The surface covered by the binder is a patchwork of loops and short stretches of helix, with exposed backbone, apolar side chains and scattered charges. It belongs to a GIY-YIG nuclease family protein from Luteimonas, possibly a single domain of it, and the binder is an 86-residue minibinder. The structures and effects described here are a model's predictions, plausible but untested by experiment.

Target sequence: MPARHLYVLPLFCEDLAKIGISVDPLARVRSFSARYYEGFDLARSVVVRFEDGGDARRLETALHRRLRQWNAPAPLTVATAAGGATEWYRGAMPQVLDAVAEEAGRGHAVWAPALDWWRERLRGEEPLLYEWAEACLREVAADEPLAPQAWTRIADVLDAWPALGLGVVHALPPAMARRYRAYRRAWCTGLEPGSGR

Starting binder: SIAEELKKRLYKAVRKVLRGGSYEDFRSIIILIKAILEAAGIDDPEIKENLRKFRETGSLRYALKIQYLLFERYGFRRYDYVFDEY

Predicted starting complex, target first:
Amino acid sequence: MPARHLYVLPLFCEDLAKIGISVDPLARVRSFSARYYEGFDLARSVVVRFEDGGDARRLETALHRRLRQWNAPAPLTVATAAGGATEWYRGAMPQVLDAVAEEAGRGHAVWAPALDWWRERLRGEEPLLYEWAEACLREVAADEPLAPQAWTRIADVLDAWPALGLGVVHALPPAMARRYRAYRRAWCTGLEPGSGR
Amino acid sequence: SIAEELKKRLYKAVRKVLRGGSYEDFRSIIILIKAILEAAGIDDPEIKENLRKFRETGSLRYALKIQYLLFERYGFRRYDYVFDEY
Repeated sequence: MPARHLYVLPLFCEDLAKIGISVDPLARVRSFSARYYEGFDLARSVVVRFEDGGDARRLETALHRRLRQWNAPAPLTVATAAGGATEWYRGAMPQVLDAVAEEAGRGHAVWAPALDWWRERLRGEEPLLYEWAEACLREVAADEPLAPQAWTRIADVLDAWPALGLGVVHALPPAMARRYRAYRRAWCTGLEPGSGR
Repeated sequence: SIAEELKKRLYKAVRKVLRGGSYEDFRSIIILIKAILEAAGIDDPEIKENLRKFRETGSLRYALKIQYLLFERYGFRRYDYVFDEY
């Protein structure tokens, strides 16, 4: 039976945070943003693990009630189709942290801050990278003129690793490792368009 | 104002990148930031340092920091509306 997690996701450089529950918070944040590791401030995020989904729902309900006066519109930087538009709170992180500390007193596992939790979840996906990258390379080779859109998607996925302080190149097929290194070198020398894009 | 219009375009470009935009949107963000600073006459060492780091690393967090500094220090609007309703 999969555990459920309550997550608190503040935006980077904003005093606005999303509160929700999920069995897979990493999949959930990807649904909000392809570059979640930049848009959210995971270093200020919170994760609480529950073995019982009823306990997760209880805390979520209690937080929404407790935080009602801080409720705010969803930010424009999050996909509207992702849902949860009414579960955003501005200026409420102290109240969130107080409520989470109470849950730690009840024995639930808490990560506050949760950056290491996100890093370890992403690290856990490393064994899947090789086959995924090979499939991506086949897709790009089959339709080279349309490859820029596919490459953008690939780069968004791979950039999560260095953003969370993890290496990624060692887990990739040689062809993908070369392409990703070239992509990263382009950043280091500037964002000017090169010939032959 | 011209600077405010450029700031709206900056938010739209940043939104697109966060939601999975094209690589060319990163270049647009750099151009827009430079244009805003010129149009508004802003000479801010911290903004310039974050722009340099964005160019060097490709981390959108530096562009997000610049957006925050423009709002906090220079009175640019925080954009809370949906750009796609046009």

Each candidate mutates the binder and is compared with the working design, the best version up to that point.

The first candidate combines T57S and R78P. T57, in the binder's third helix, hydrogen-bonds through its backbone to target R184, and R78, in the C-terminal tail, forms a salt bridge with target E14. The pair is strongly disfavored by the calculation, which finds no reliable placement for the binder. Proline removes the charge and restricts the backbone, though the serine may contribute too.

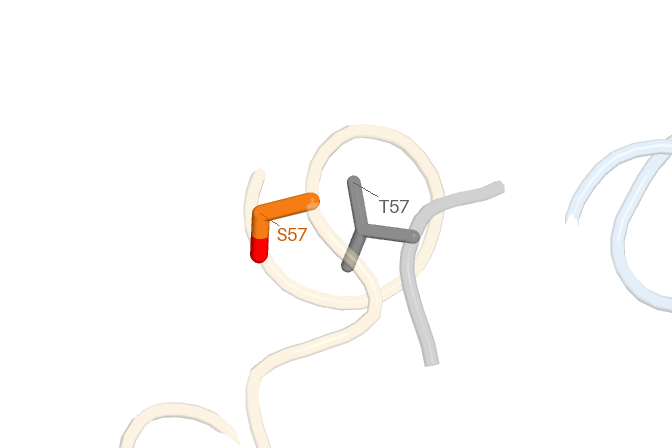
T57S, with no target residue near enough to draw; close-ups show the old side chain in gray, the new one in orange and target residues in blue. These views use one predicted model apiece and draw its polar contacts as dashes; the text follows the consensus of the predictions, so the two can differ.

Next come L18H and R27Y. L18, in the first helix, makes backbone hydrogen bonds with target S33, A34 and R35 and rests against T77, while R27 in the second helix only grazes target L191. The mutations are predicted to weaken binding greatly, leaving the binding mode uncertain. A polar ring may fit poorly where leucine sits so close to the target's backbone.

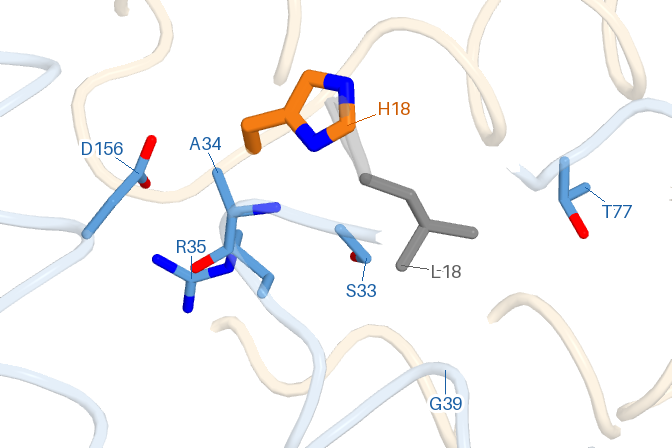
L18H with target S33, A34, R35 and T77.

G20E and Y23R change a glycine at the end of the first helix, lightly touching target A34 and D156, and a second-helix tyrosine lying against target Y183 and W187. This candidate is predicted to be beneficial and becomes the working design. E20 just brushes A34, and R23 finds no consistent partner. Binder R19, however, gains a backbone hydrogen bond with target A34 and contact with V78, and binder L18 reaches target G39. Better seating of the first helix may outweigh losses elsewhere, including the hydrogen bond from binder T57.

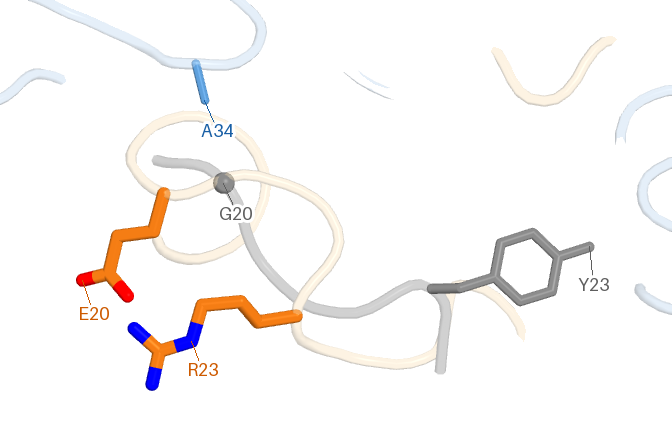
Y23R and G20E with target A34.

R19K is paired with G58L. R19 hydrogen-bonds to the backbone of target A34 and L76 and lies along V78. G58, in the loop before the fourth helix, skims target R35, E38 and W187. The calculation disfavors this pair by a wide margin. Lysine keeps the A34 bond but loses the one to L76, and leucine presses against target R184 and W187. Arginine's broader hydrogen-bonding head may matter, or the loop may lack room for leucine.

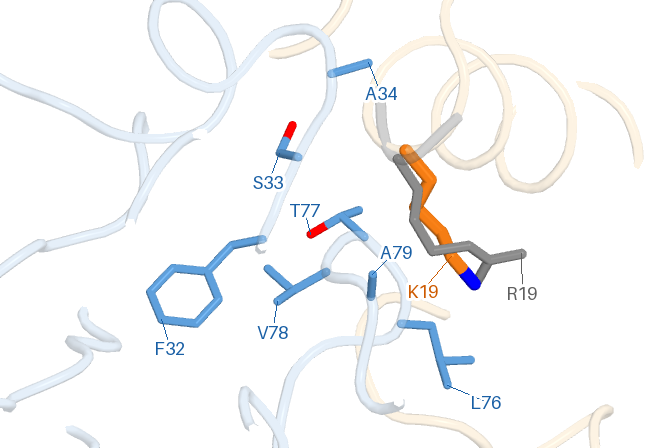
R19K with target A34, L76, V78 and A79.

R19H alters the same arginine, together with I30L at a second-helix contact with target L191. These are expected to hurt considerably. The binder shifts: H19 bonds to target L76 but lets go of A34 and V78, L30 hardly reaches L191, and binder L18 loses its bond to target S33. Histidine is probably too short to bridge the two target loops as arginine does.

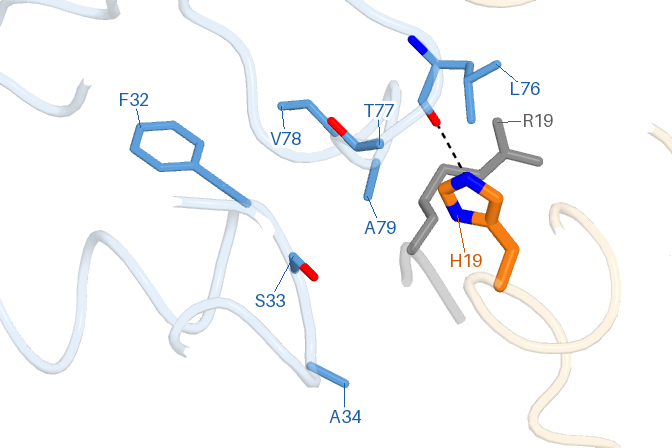
R19H with target A34, L76 and V78.

G21D and L64I affect the turn after the first helix, close to target A34, R35 and D156, and a fourth-helix leucine resting on target F12. The predicted effect is severely deleterious, with no dependable model of the complex. The turn may need glycine's flexibility, and isoleucine's branching near the backbone may also suit the F12 contact less well.

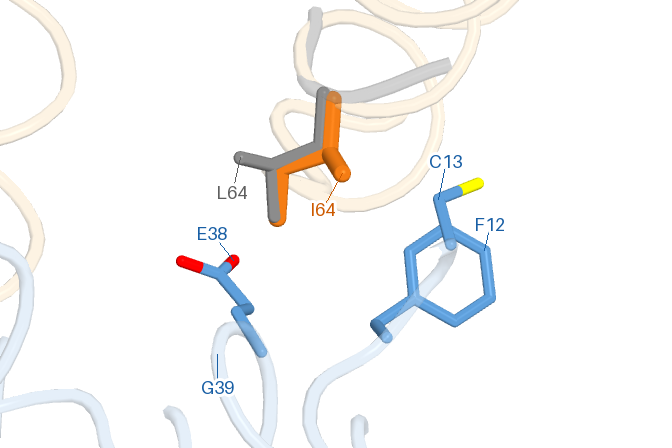
L64I with target F12, C13, E38 and G39.

In the candidate with G58A and R78K, the old residues are the loop glycine near target W187 and the arginine paired with target E14. It is predicted to weaken binding. A58 meets W187 and K78 retains the salt bridge, but binder D80 loses its backbone bond to target L76. Both side chains tried at 58 add contact without a predicted gain, suggesting a preference for glycine, although neither is tested alone.

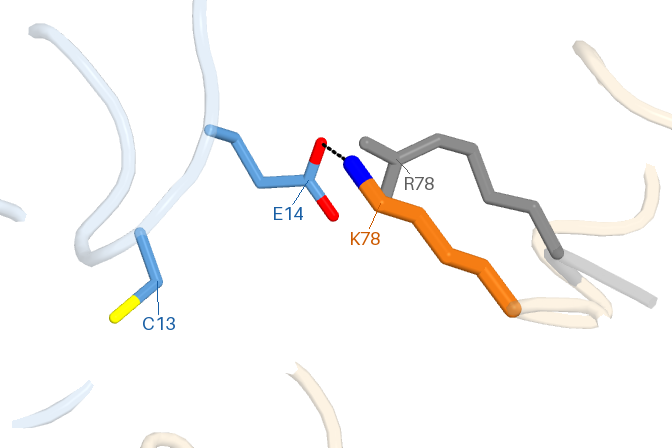
R78K with target C13 and E14.

E20I and Y81Q replace the glutamate at the edge of target A34 and a tail tyrosine lying against target E14 and R90. The calculation disfavors the combination. I20 remains peripheral, and Q81 hydrogen-bonds to R90 but gives up the ring's packing. A flat aromatic face may serve better here than a flexible amide.

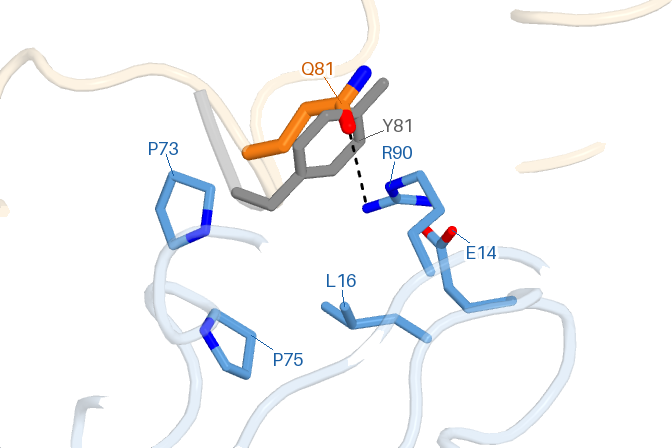
Y81Q with target E14, P73 and R90.

R15D comes with Y79F. R15, in the first helix, leans on target L76 and T77, and Y79 in the tail makes only glancing contact with L76. A large loss of binding strength is predicted, and the model cannot place the binder with confidence. Aspartate is a poor helix former and an awkward neighbor for leucine, which may explain it, though the lost tyrosine hydroxyl cannot be excluded.

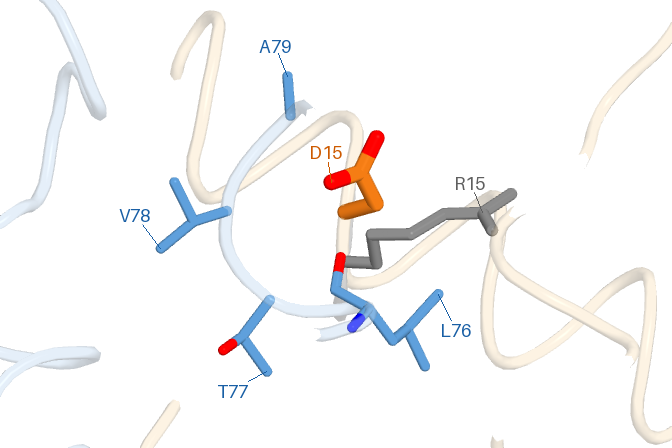
R15D with target L76, T77, V78 and A79.

G21N returns to the turn near target A34 and D156, alongside F83Y, where the phenylalanine is at the fringe of target L76. This pair is strongly disfavored, again without a trustworthy binding mode. Asparagine is uncharged, so if position 21 is responsible, repulsion from D156 cannot be the whole explanation.

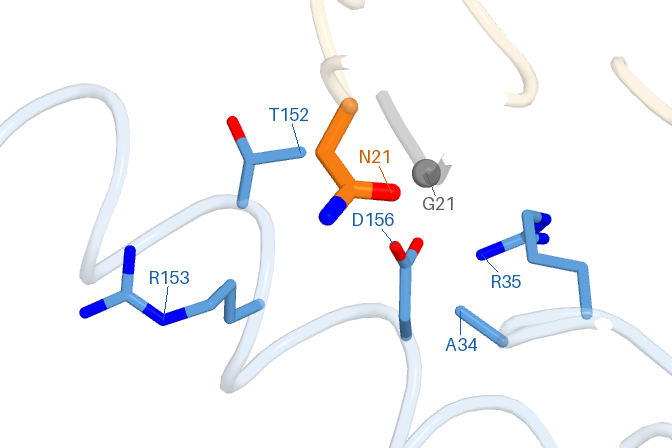
G21N with target A34, R35, T152 and D156.

F26T and D80E involve a second-helix ring set against target W187 and a tail aspartate that lies near target E14 and shares a backbone bond with L76. They are expected to hurt. T26 still touches W187, but binder I30 loses target L191, and E80 loses the backbone bond while staying near the like-charged E14. Threonine may be too small to fill this apolar patch.

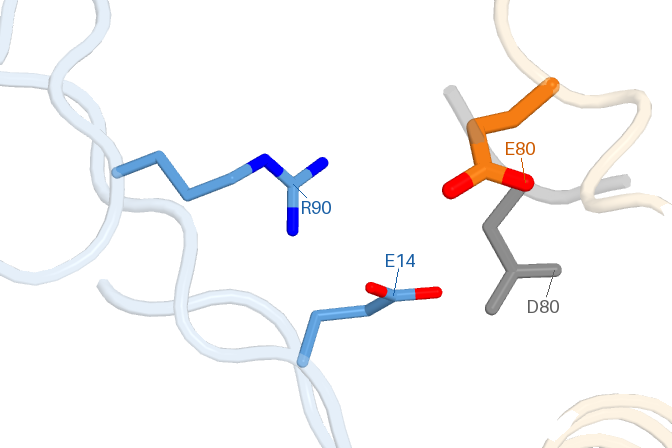
D80E with target E14 and R90.

Another candidate joins G21I, in the turn facing target A34, R35 and D156, to K34D, which replaces a second-helix lysine salt-bridged to target E192. The result is predicted to be highly deleterious, and the binder has no well-defined position. Aspartate would put one acid opposite another. Acidic, neutral polar and apolar replacements of G21 have now all accompanied the same outcome, pointing to a need for glycine, though each has a companion mutation.

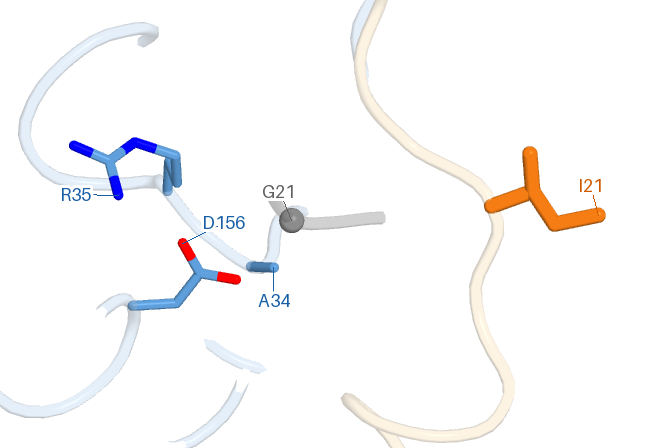
G21I with target A34, R35 and D156.

S22D and Y81H change a turn serine just within reach of target T152 and D156, and the tyrosine against target E14 and R90. Binding is predicted to weaken. D22 only skims T152, H81 moves to target P73, and binder L18 and R61 lose some of their hold on the target's E38 to F40 stretch. The added acid may be unwelcome near D156, or histidine may be an inadequate stand-in for the larger ring.

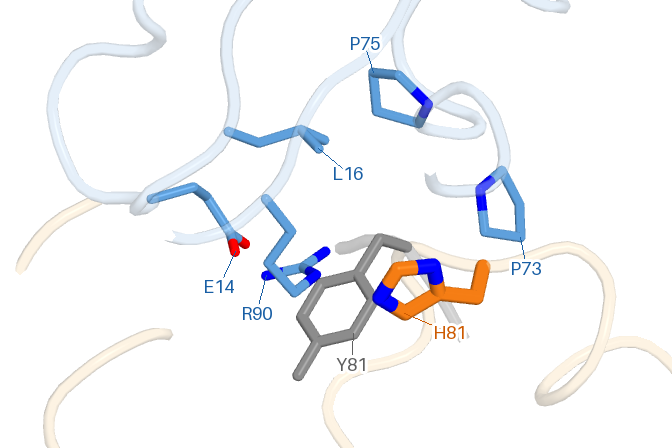
Y81H with target E14, P73 and R90.

R15A and E20D shorten the arginine over target L76 and T77 and the glutamate beside target A34. The pair is expected to help, and it becomes the working design. A15 keeps the same partners, D20 lightly touches A34 and D156, and binder D80 loses its backbone bond to target L76. The contacts do not explain the gain. One possibility is that alanine, unlike the aspartate tried earlier, supports the helix and offers L76 a compact apolar surface.

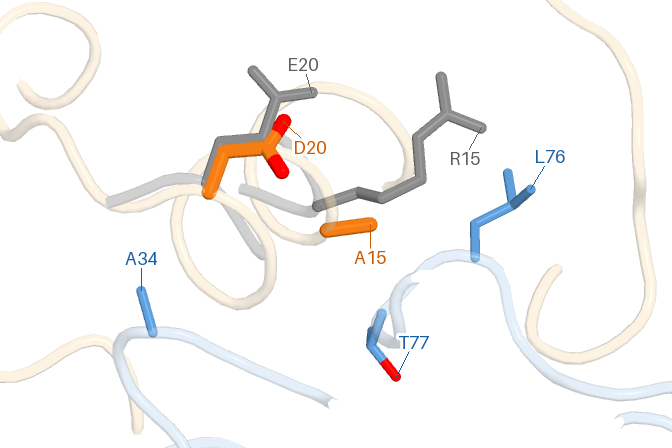
R15A and E20D with target A34, L76 and T77.

F26R and R27Y alter the ring on target W187 and the neighboring arginine, marginally in contact with target L191 and P193. The change is predicted to be neutral and is not carried forward. R26 still lies against W187 and hydrogen-bonds to target Y183, but approaches the positive R35, while Y27 settles against target L191 and R197. Gains and repulsion may cancel. Arginine's length may also let it cover W187 better than threonine does.

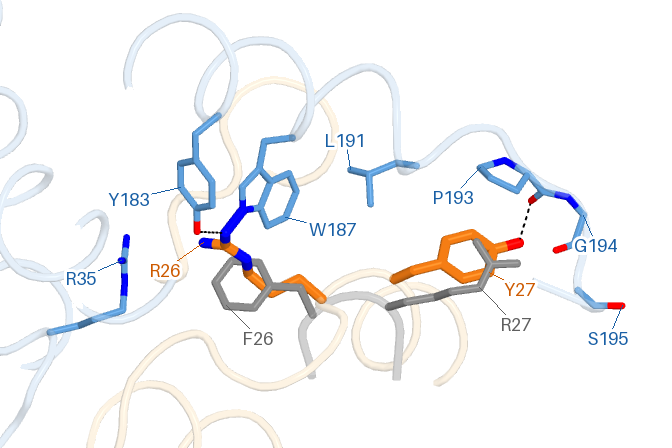
F26R and R27Y with target R35, Y183, W187 and L191.

E24S and D80Y replace a second-helix glutamate with no lasting target contact and the aspartate that now sits against target E14 and forms a salt bridge with R90. The calculation shows no clear preference, so the working design stays. S24 also lacks a partner and Y80 merely grazes target L76, while binder Y79 takes up contact with E14 and a hydrogen bond to R90. The tail seems able to rearrange and compensate.

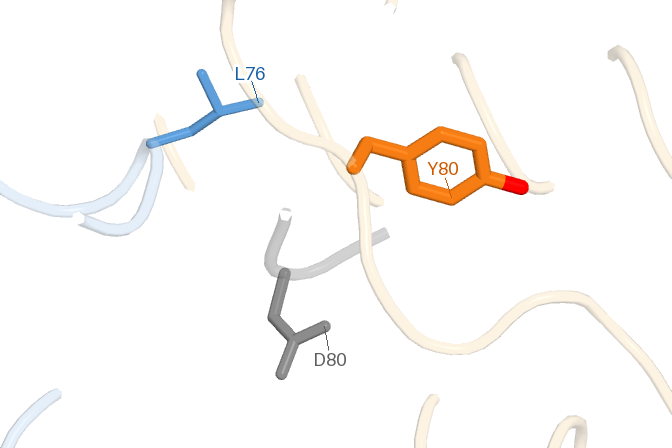
D80Y with target L76.

The best design overall is the R15A and E20D candidate, which differs from the start by R15A, G20D and Y23R. It is strongly favored over the starting binder, and its interface is modelled with confidence.

Final binder: SIAEELKKRLYKAVAKVLRDGSREDFRSIIILIKAILEAAGIDDPEIKENLRKFRETGSLRYALKIQYLLFERYGFRRYDYVFDEY

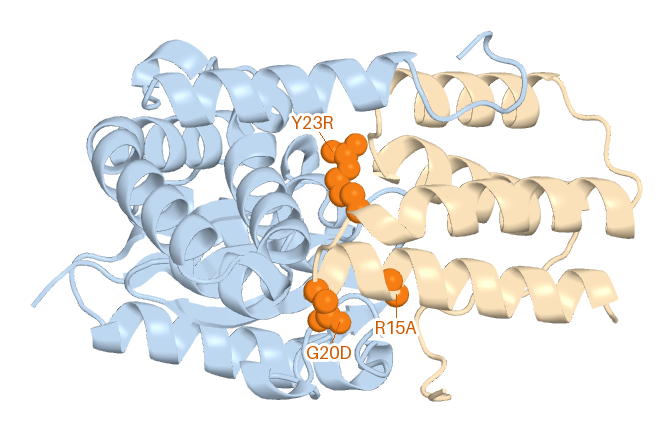
The final complex, with the target in pale blue, the binder in pale orange and side chains that differ from the start as orange spheres.

The predictions favor a first helix seated between the target's S33 to R35 and L76 to A79 loops. Binder L18 and R19 supply backbone hydrogen bonds and packing there, with Y11 and a small A15 against target L76. Position 20 accepts an acid. The target's Y183, W187 and L191 are best met by long or apolar side chains: binder F26, I30, F54 and R23, which does lie against both aromatic rings in the final model. Along the fourth helix, binder L60 and R61 hydrogen-bond to target E38, and L64, K65 and Y68 cover target F12 and C13. In the tail, the calculation leans toward keeping R78 and Y81, while position 80 appears more forgiving.

The changes to avoid, on these predictions, are side chains at binder G21 or G58, histidine at 18, shorter replacements for R19, a small residue at 26, aspartate at 15 or 34, and proline at 78. Because every mutation is tested as part of a pair, these preferences remain inferences.